A binder for this site on peptide deformylase, from the Patescibacteria group, has to deal with a surface where charged and nonpolar groups sit side by side. Much of it is loop, with aspartates and lysines scattered among aromatic and aliphatic side chains, so the problem is to cover the greasy patches without burying a charge that has no partner. All structures and outcomes here are computed predictions, and experiments might show different effects on binding.

The target sequence is: MILPITTYPTPSLFEASEHIDAPFLLRKETQTLIDNMIDTMYADDGIGLAAPQIGKNIQLCVIGRDAFKDHDNPQDTALINPRWEPMSRKKVWDTEGCLSVPKTYGKVRRYKEIRVVAKDRTGKELIFEAKGFLARVIQHEVDHLNGILFIDKAKGIYTV

The starting design, a helical minibinder of 63 residues, is: MSEAEKLLEESNSPEEFLEKLKEAGSSLMNMYYLARRLTREMKKAGYKWKELKKALKKIAKAQ

In silico complex, binder last:
């Protein structure tokens, strides 16, 4: 099912998201929400989607399998309670946009390599290294979970 | 001129541009997803290639 996207300046986009415990994660409704978020992400030609963008302030995002292209085991992935830390000081500028800030683009500096810690949708621990585009996508989506939009970090913001 | 910009100038349709971006691989994956979404949005709004190419050029130049 395709869910409506919440757009700037809706207040939920600026709020920190709540931790997800195992009973909540394993509810049928939560598992259906994960599937609907994946469907919504692809229907909008996206590569990542965070729960605040569909009006739910919980620590959940989904990442499309193409972002994992140069990594082990590429698959559509739900990240529950994700956090990350840089693996090096290397940072790169690149253009970002997001479904929640229509027609708007800007350059954002992100860490090139990060270590990610999360749970998968079954509650199993996920720990992995993300590099390049995958690292950028995860940092972008985790920012959403902290009430941060890419426009809060971007330089040279423009509309098309 | 950026690699994305060069590919855009060589393209006669959004489908051609997206294919060229995808063939370039991981180095232009970010641009590919930005272009894919913008193309869908502008086609839905009734824009033609001329207007879409201008918008895509703004994004490609930022590379």
């Amino acid at each position: 099912m395709i869910l409506p996207i919440t757009t700037y300046p809706t207040p939920s986009l600026f709020e920190a998201s709540e931790h997800i415990d195992a009973p909540f994660l394993l509810r049928k409704e939560t598992q259906t929400l994960i599937d609907n978020m994946i469907d919504t992400m692809y229907a909008d030609d996206g590569i990542g989607l965070a729960a605040p963008q569909i009006g739910k302030n919980i620590q959940l995002c989904v990442i499309g399998r193409d972002a994992f292209k140069d990594h082990d085991n590429p698959q559509d992935t739900a990240l529950i309670n994700p956090r990350w830390e840089p693996m090096s000081r290397k940072k790169v500028w690149d253009t970002e946009g997001c479904l929640s800030v229509p027609k708007t683009y800007g350059k954002v500096r992100r860490y090139k390599e990060i270590r990610v810690v999360a749970k998968d949708r079954t509650g199993k621990e996920l720990i992995f290294e993300a590099k390049g585009f995958l690292a950028r996508v995860i940092q972008h989506e985790v920012d959403h979970l902290n009430g941060i939009l890419f426009i809060d970090k971007a330089k040279g913001i423009y509309t098309v | 001129m950026s690699e994305a910009e060069k590919l855009l100038e060589e393209s006669n349709s959004p489908e051609e541009f997206l294919e060229k971006l995808k063939e370039a691989g991981s180095s232009l994956m970010n641009m590919y997803y930005l272009a894919r979404r913008l193309t869908r949005e502008m086609k839905k709004a009734g824009y033609k290639w001329k207007e879409l190419k201008k918008a895509l050029k703004k994004i490609a130049k930022a590379q």

The binder's third helix supplies most of the starting interface, while its fourth lies against the target's Tyr105 and C-terminal tail. Each trial mutates the best design so far, called the reference, and is compared with it.

Trial 1 makes E41L in helix 3, where the binder's Glu41 only grazes the target's Tyr105. The ranking hardly moves, and the starting design remains the reference. Leu41 finds no steady partner, and the binder's Arg40 loses its salt bridge to the target's Asp44. A nonpolar side chain apparently has little to settle against here.

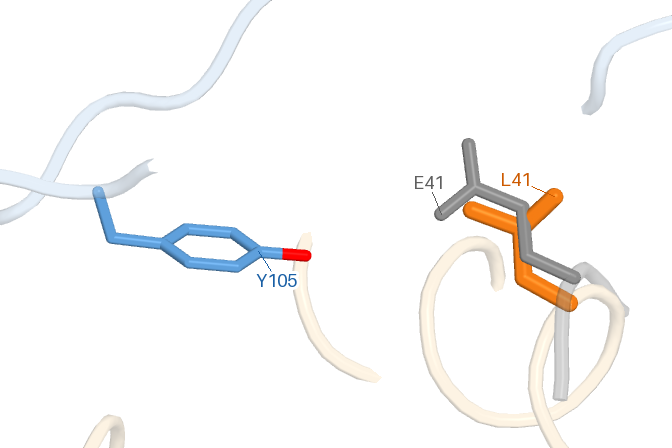
E41L is shown beside the target's Tyr105, with the old side chain in gray, the new one in orange and the target in blue. The close-ups each come from a single predicted structure, whose polar contacts are dashed; the description keeps to bonds found in a majority of the models.

Trial 2, L34F, changes a helix 3 leucine that rests against the target's Thr95, Glu96 and Tyr105. The mutant ranks far worse and is dropped. It cannot be placed on the target with confidence, so there are no new contacts to interpret. Plausibly the space that accommodates leucine is too tight for a rigid aromatic ring.

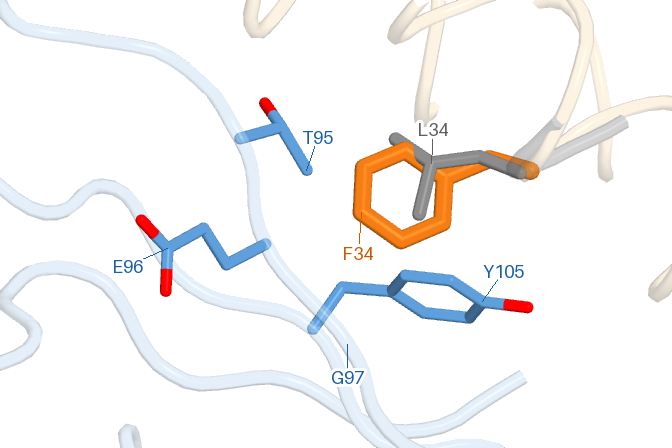
L34F is shown with the target's Thr95, Glu96, Gly97 and Tyr105.

In trial 3, R37P replaces an arginine in helix 3 that reaches the target's Cys98 and Leu99. By the score this design is far superior, and it becomes the reference. Pro37 sits against the target's Asp45, while the binder's Gln63 gives up a hydrogen bond to the target's Asp94. Proline is usually costly inside a helix because it lacks an amide hydrogen, so the likely benefit is the removal of a long side chain from a cramped spot between target loops.

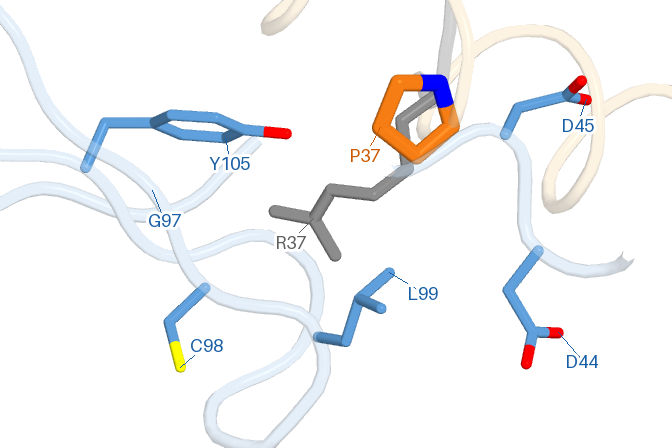
R37P is shown among the target's Asp44, Asp45, Cys98, Leu99 and Tyr105.

Trial 4 introduces M29I near the start of helix 3, where methionine lies across the target's Asp66, Lys69 and Phe133. It ranks far worse, so Met29 stays. No reliable binding arrangement emerges from the prediction. Isoleucine is also hydrophobic, but it branches next to the backbone and probably cannot follow the surface as the longer, more flexible methionine does.

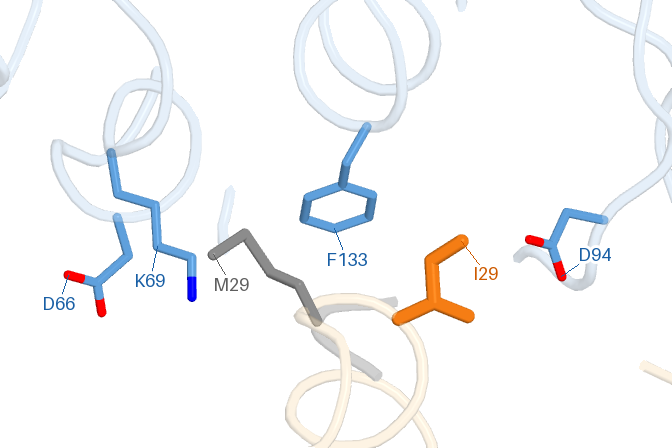
M29I is shown with the target's Asp66, Lys69, Asp94 and Phe133.

Trial 5 is P37K, exchanging the proline that touches the target's Asp45 for lysine. The result is inferior by the score, and proline is retained. Lys37 contacts the target's Gly97 and Cys98 and hydrogen-bonds to Tyr105, and the binder's Leu38 and Glu41 pick up contacts too. In helix 4, however, Lys58 loses its hold on the target's Thr159 and Val160. Making room for a long side chain may shift the binder at a cost that the new interactions do not repay.

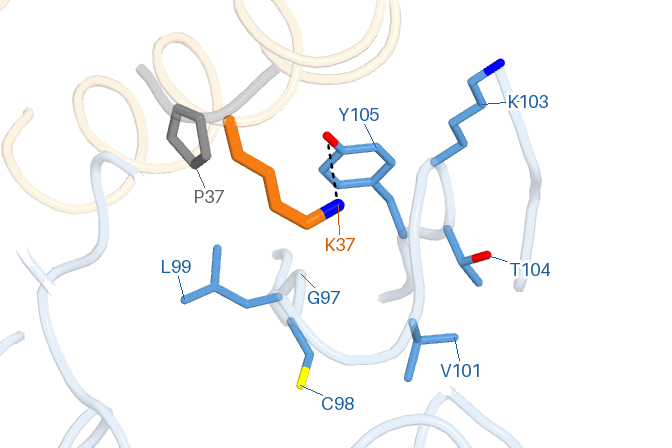
P37K is shown with target residues including Gly97, Cys98, Lys103 and Tyr105.

Trial 6 moves to helix 4 with A55E, at an alanine whose methyl group meets the target's Val160. This ranks worse and is not carried forward. Glu55 still touches Val160, but the binder's Lys58 no longer hydrogen-bonds to the backbone of the target's Thr159. A carboxylate is presumably a poor neighbour for this nonpolar residue at the end of the target chain.

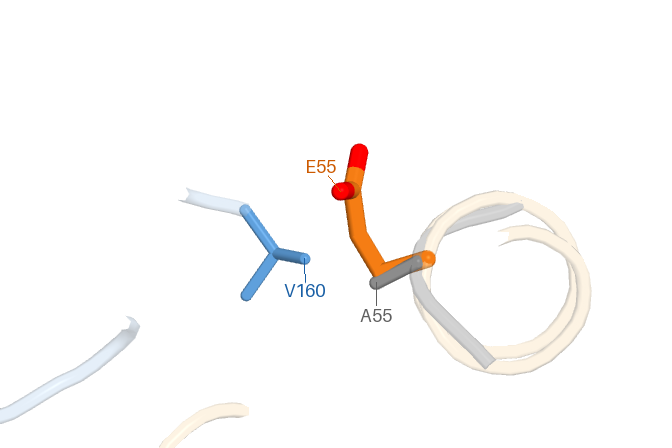
A55E is shown next to the target's Val160.

In trial 7, I59L swaps a helix 4 isoleucine, packed against the target's Tyr105, for its isomer. The score puts the mutant far below the reference, which keeps Ile59. Leu59 makes no lasting contact, and across the interface the binder's Tyr33 comes away from the target's Gly46. Since size and hydrophobicity are nearly unchanged, side-chain shape seems to matter, perhaps for the seating of the whole binder.

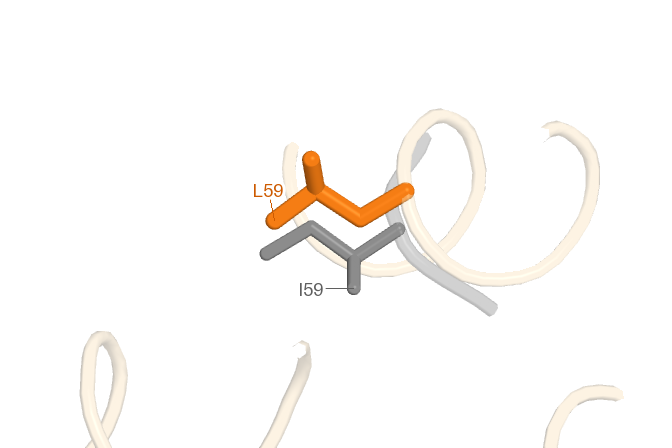
I59L is shown with the old binder laid onto the new pose and no target residue near enough to draw.

Trial 8, Y33F, removes the hydroxyl from a helix 3 tyrosine that lies against the target's Gly46, Ile47, Asp66 and Phe133 and hydrogen-bonds to Asp66. The design ranks worse, and tyrosine stays. Phe33 keeps the packing on Ile47, Asp66 and Phe133 but loses the hydrogen bond and the Gly46 contact. A polar tip may help in this setting, although one comparison cannot establish that the bond itself is needed.

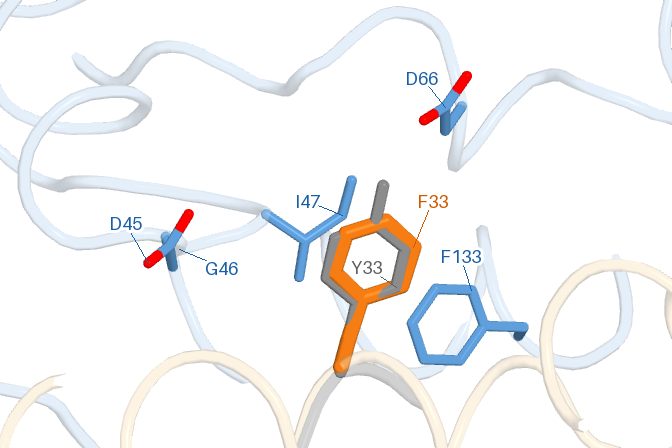
Y33F is shown with the target's Asp45, Gly46, Ile47, Asp66 and Phe133.

Trial 9 makes P37Y, putting an aromatic ring where proline meets the target's Asp45. It is far inferior by the score and is discarded. Tyr37 reaches the target's Leu99, but the binder loses contacts from Arg40 to Asp44, from Glu41 to Lys103 and from Lys58 to the Thr159 backbone. Taken with arginine and lysine, this suggests that bulk at position 37 disturbs the fit of the surrounding interface.

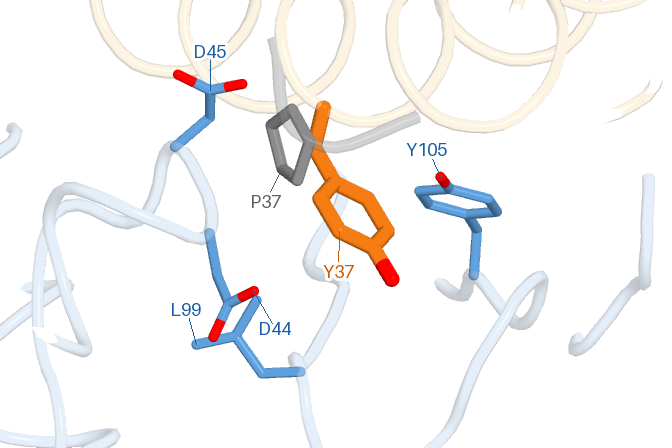
P37Y is shown with the target's Asp44, Asp45, Leu99 and Tyr105.

With Y33R, trial 10 replaces the tyrosine that spans the target's Gly46, Ile47, Asp66 and Phe133. The mutant ranks far worse, leaving the reference as it is. Arg33 still touches Ile47 and Phe133, but it loses Gly46 and Asp66 and forms no salt bridge. The likely penalty is a positive charge held against nonpolar surface without a partner, despite the acids nearby.

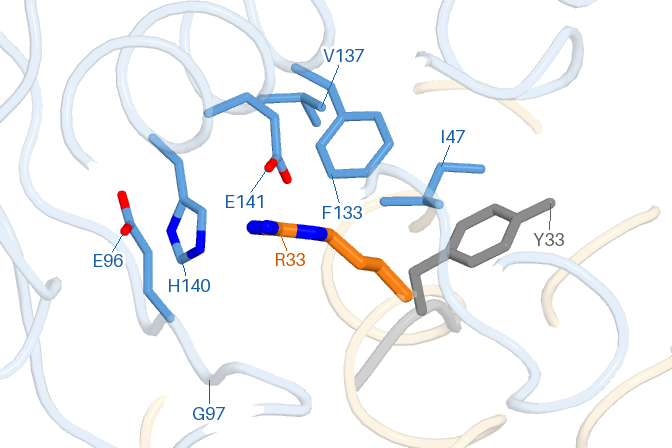
Y33R is shown with target residues including Ile47, Glu96, Phe133, His140 and Glu141.

Trial 11, P37T, puts threonine in place of the proline beside the target's Asp45. The two designs rank about equally, and Pro37 is kept. Thr37 only brushes the target's Asp44, Asp45, Gly46 and Leu99. Elsewhere the binder's Glu41 gains a contact with the target's Pro102, and its Lys44 forms a salt bridge to the target's Asp44. That threonine serves as well suggests that compactness matters more here than anything peculiar to the proline ring.

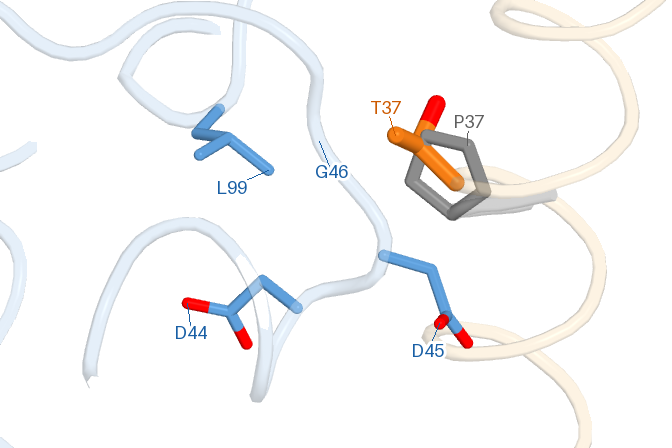
P37T is shown with the target's Asp44, Asp45, Gly46 and Leu99.

Trial 12 makes Y33E, placing an acid where tyrosine packs against the target's Ile47 and Phe133 and hydrogen-bonds to Asp66. The score is essentially unchanged, so the reference stands. Glu33 retains the contacts with Ile47 and Phe133 but brings its charge close to that of Asp66. Meanwhile the binder's Met29 reaches the target's Ala67, and its Arg36 hydrogen-bonds to the backbone of the target's Gly46. These gains may offset the repulsion, and an aromatic ring is evidently not the only workable choice.

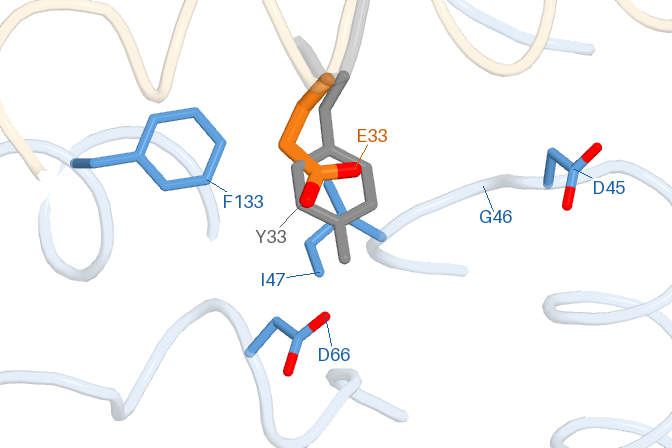
Y33E is shown with the target's Asp45, Gly46, Ile47, Asp66 and Phe133.

In trial 13, A45E alters an alanine toward the end of helix 3 that has no steady contact with the target. The mutant ranks better and becomes the reference, now carrying R37P/A45E. Glu45 forms a salt bridge with the target's Lys103, and the binder's Pro37 now rests on the target's Leu99. The gain probably comes from pairing a lysine that alanine could not reach, with no existing contact at position 45 to sacrifice.

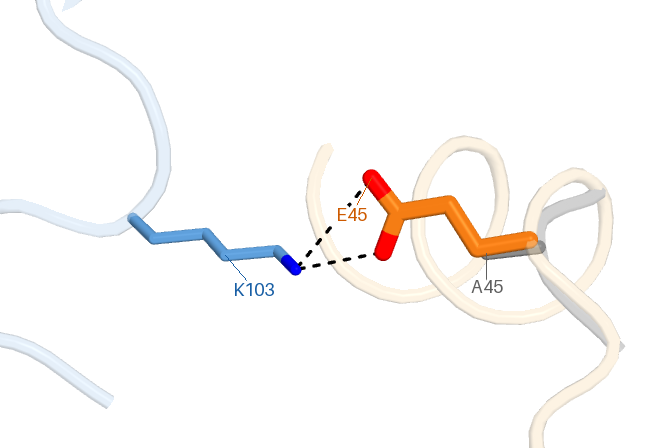
A45E is shown with the target's Lys103.

Trial 14 is K43R, at a helix 3 lysine that does not engage the target. The ranking stays about level, and the mutation is not adopted. Arg43 finds no partner either, as might be expected when the charge is conserved away from the contact surface. The contact between the binder's Pro37 and the target's Leu99 lapses without evident cost.

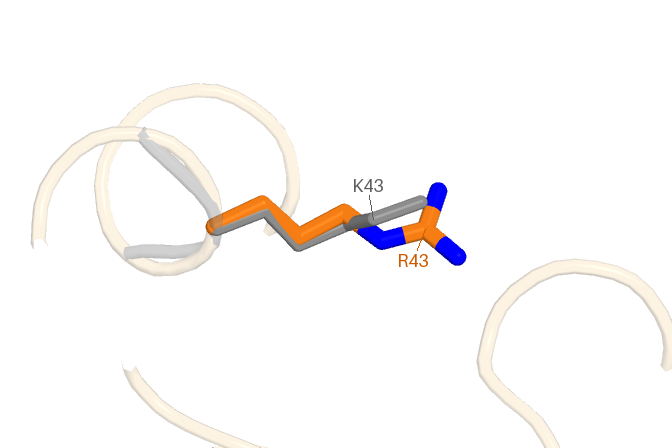
K43R is shown with no target residue close enough to draw.

Trial 15 introduces M42Q in helix 3, where methionine makes only glancing contact with the target's Lys103. By the score it is inferior, and Met42 remains. Gln42 grazes the same lysine, so the contacts do not explain the drop. One possibility is that methionine supports the binder's own packing in a way that a polar amide cannot.

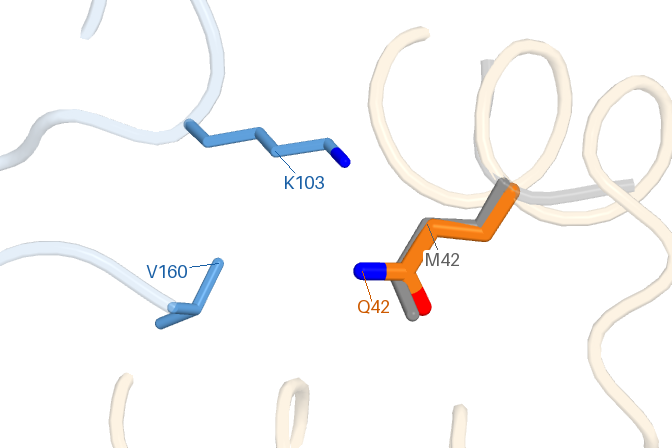
M42Q is shown with the target's Lys103 and Val160.

Trial 16 applies Y33F to the reference that now contains Glu45, again removing the hydroxyl that bonds to the target's Asp66. This time the designs rank about the same, and Tyr33 is kept. Phe33 packs against the target's Ile47, Asp66 and Phe133 as before, while the binder's Lys22 loses its salt bridge to Asp66 and its Pro37 leaves Leu99. The contacts do not show why the outcome differs from trial 8, but together with Y33E it suggests that the hydrogen bond is dispensable in some settings.

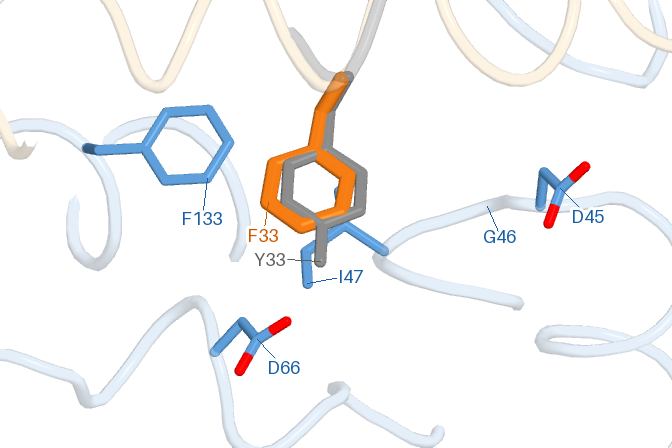
Y33F is shown amid the target's Asp45, Gly46, Ile47, Asp66 and Phe133.

In trial 17, A62S changes a helix 4 alanine that touches the target's Tyr158 and makes a backbone hydrogen bond to Lys107. The score barely distinguishes it from the reference, so alanine stays. Ser62 keeps the backbone bond and adds a hydrogen bond to the target's Thr95, but no longer packs against Tyr158. This looks like an even trade of a small nonpolar contact for a polar one.

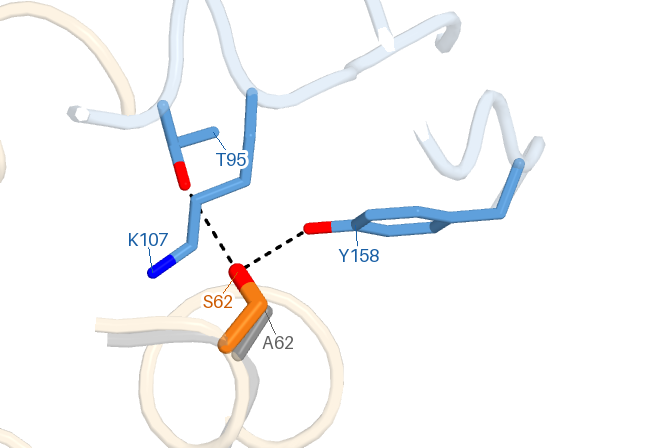
A62S is shown with the target's Thr95, Lys107 and Tyr158.

Trial 18, K58E, reverses the charge of a helix 4 lysine that lies along the target's Tyr158 and Val160 and hydrogen-bonds to the Thr159 backbone. It ranks on a par with the reference and is not taken up. Glu58 keeps only the Val160 contact, while the binder's Met29 gains one with the target's Asp66. The lysine's interactions thus seem to count for little, and their loss in earlier trials may have been more a symptom than a cause.

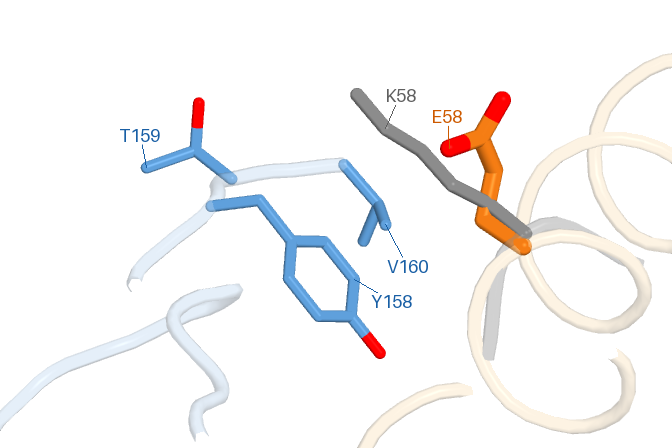
K58E is shown with the target's Tyr158, Thr159 and Val160.

Trial 19 makes L38T at a helix 3 leucine that packs against the target's Val160. The design ranks worse, and leucine is retained. Thr38 hydrogen-bonds to the target's Tyr105 but leaves Val160, and the binder also loses the packing of Pro37 on Leu99 and of Arg40 on the target's Ala43. The new bond apparently does not make up for the lost nonpolar contact, and threonine's lower helix propensity may add to the cost.

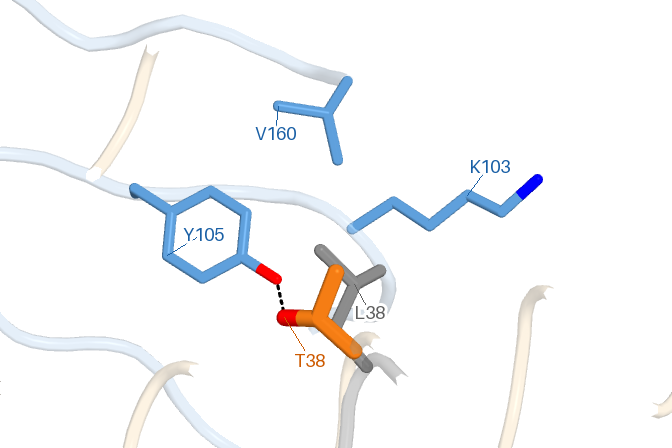
L38T is shown with the target's Lys103, Tyr105 and Val160.

The best design overall is R37P/A45E, which ranks far better than the start and has a confidently predicted interface. Its sequence is: MSEAEKLLEESNSPEEFLEKLKEAGSSLMNMYYLARPLTREMKKEGYKWKELKKALKKIAKAQ

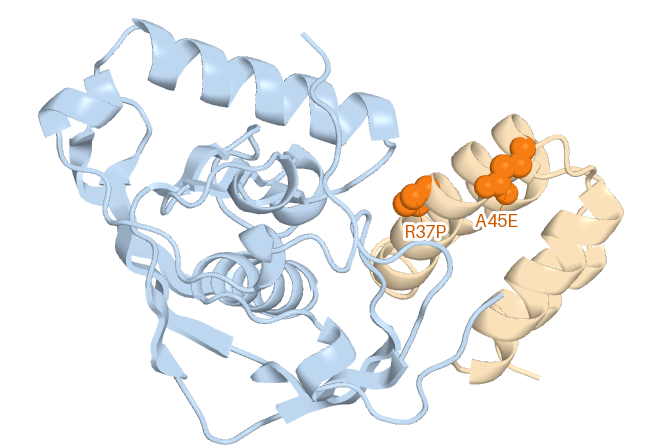
The whole final complex is shown with the target in pale blue, the binder in pale orange and the side chains changed by R37P/A45E as orange spheres.

For this target, the predictions favor a binder whose nonpolar side chains fit closely: Met29 on the target's Lys69 and Phe133, Leu34 and Ile59 on its Tyr105, and Leu38 and a small Ala55 on its Val160. Binder position 33 should cover the target's Ile47 and Phe133. Tyrosine is the dependable choice there, with glutamate comparable in its one trial and phenylalanine comparable only in the design carrying Glu45. Position 37 does best with a compact residue such as proline or threonine, and position 45 with a glutamate that reaches the target's Lys103. Around these, the binder's Arg36 and Arg40 pair with the target's Asp45 and Asp44, and its Asn30 bonds to Asp94, though no mutation tests these three positions directly.

The predictions tolerate the mutations tried at binder positions 41, 43, 58 and 62. They disfavor long or bulky side chains at 37, arginine at 33, and the polar replacements tried at 38, 42 and 55. They also weigh heavily against the seemingly conservative swaps at 29, 34 and 59, where keeping a side chain hydrophobic is not enough if its shape changes.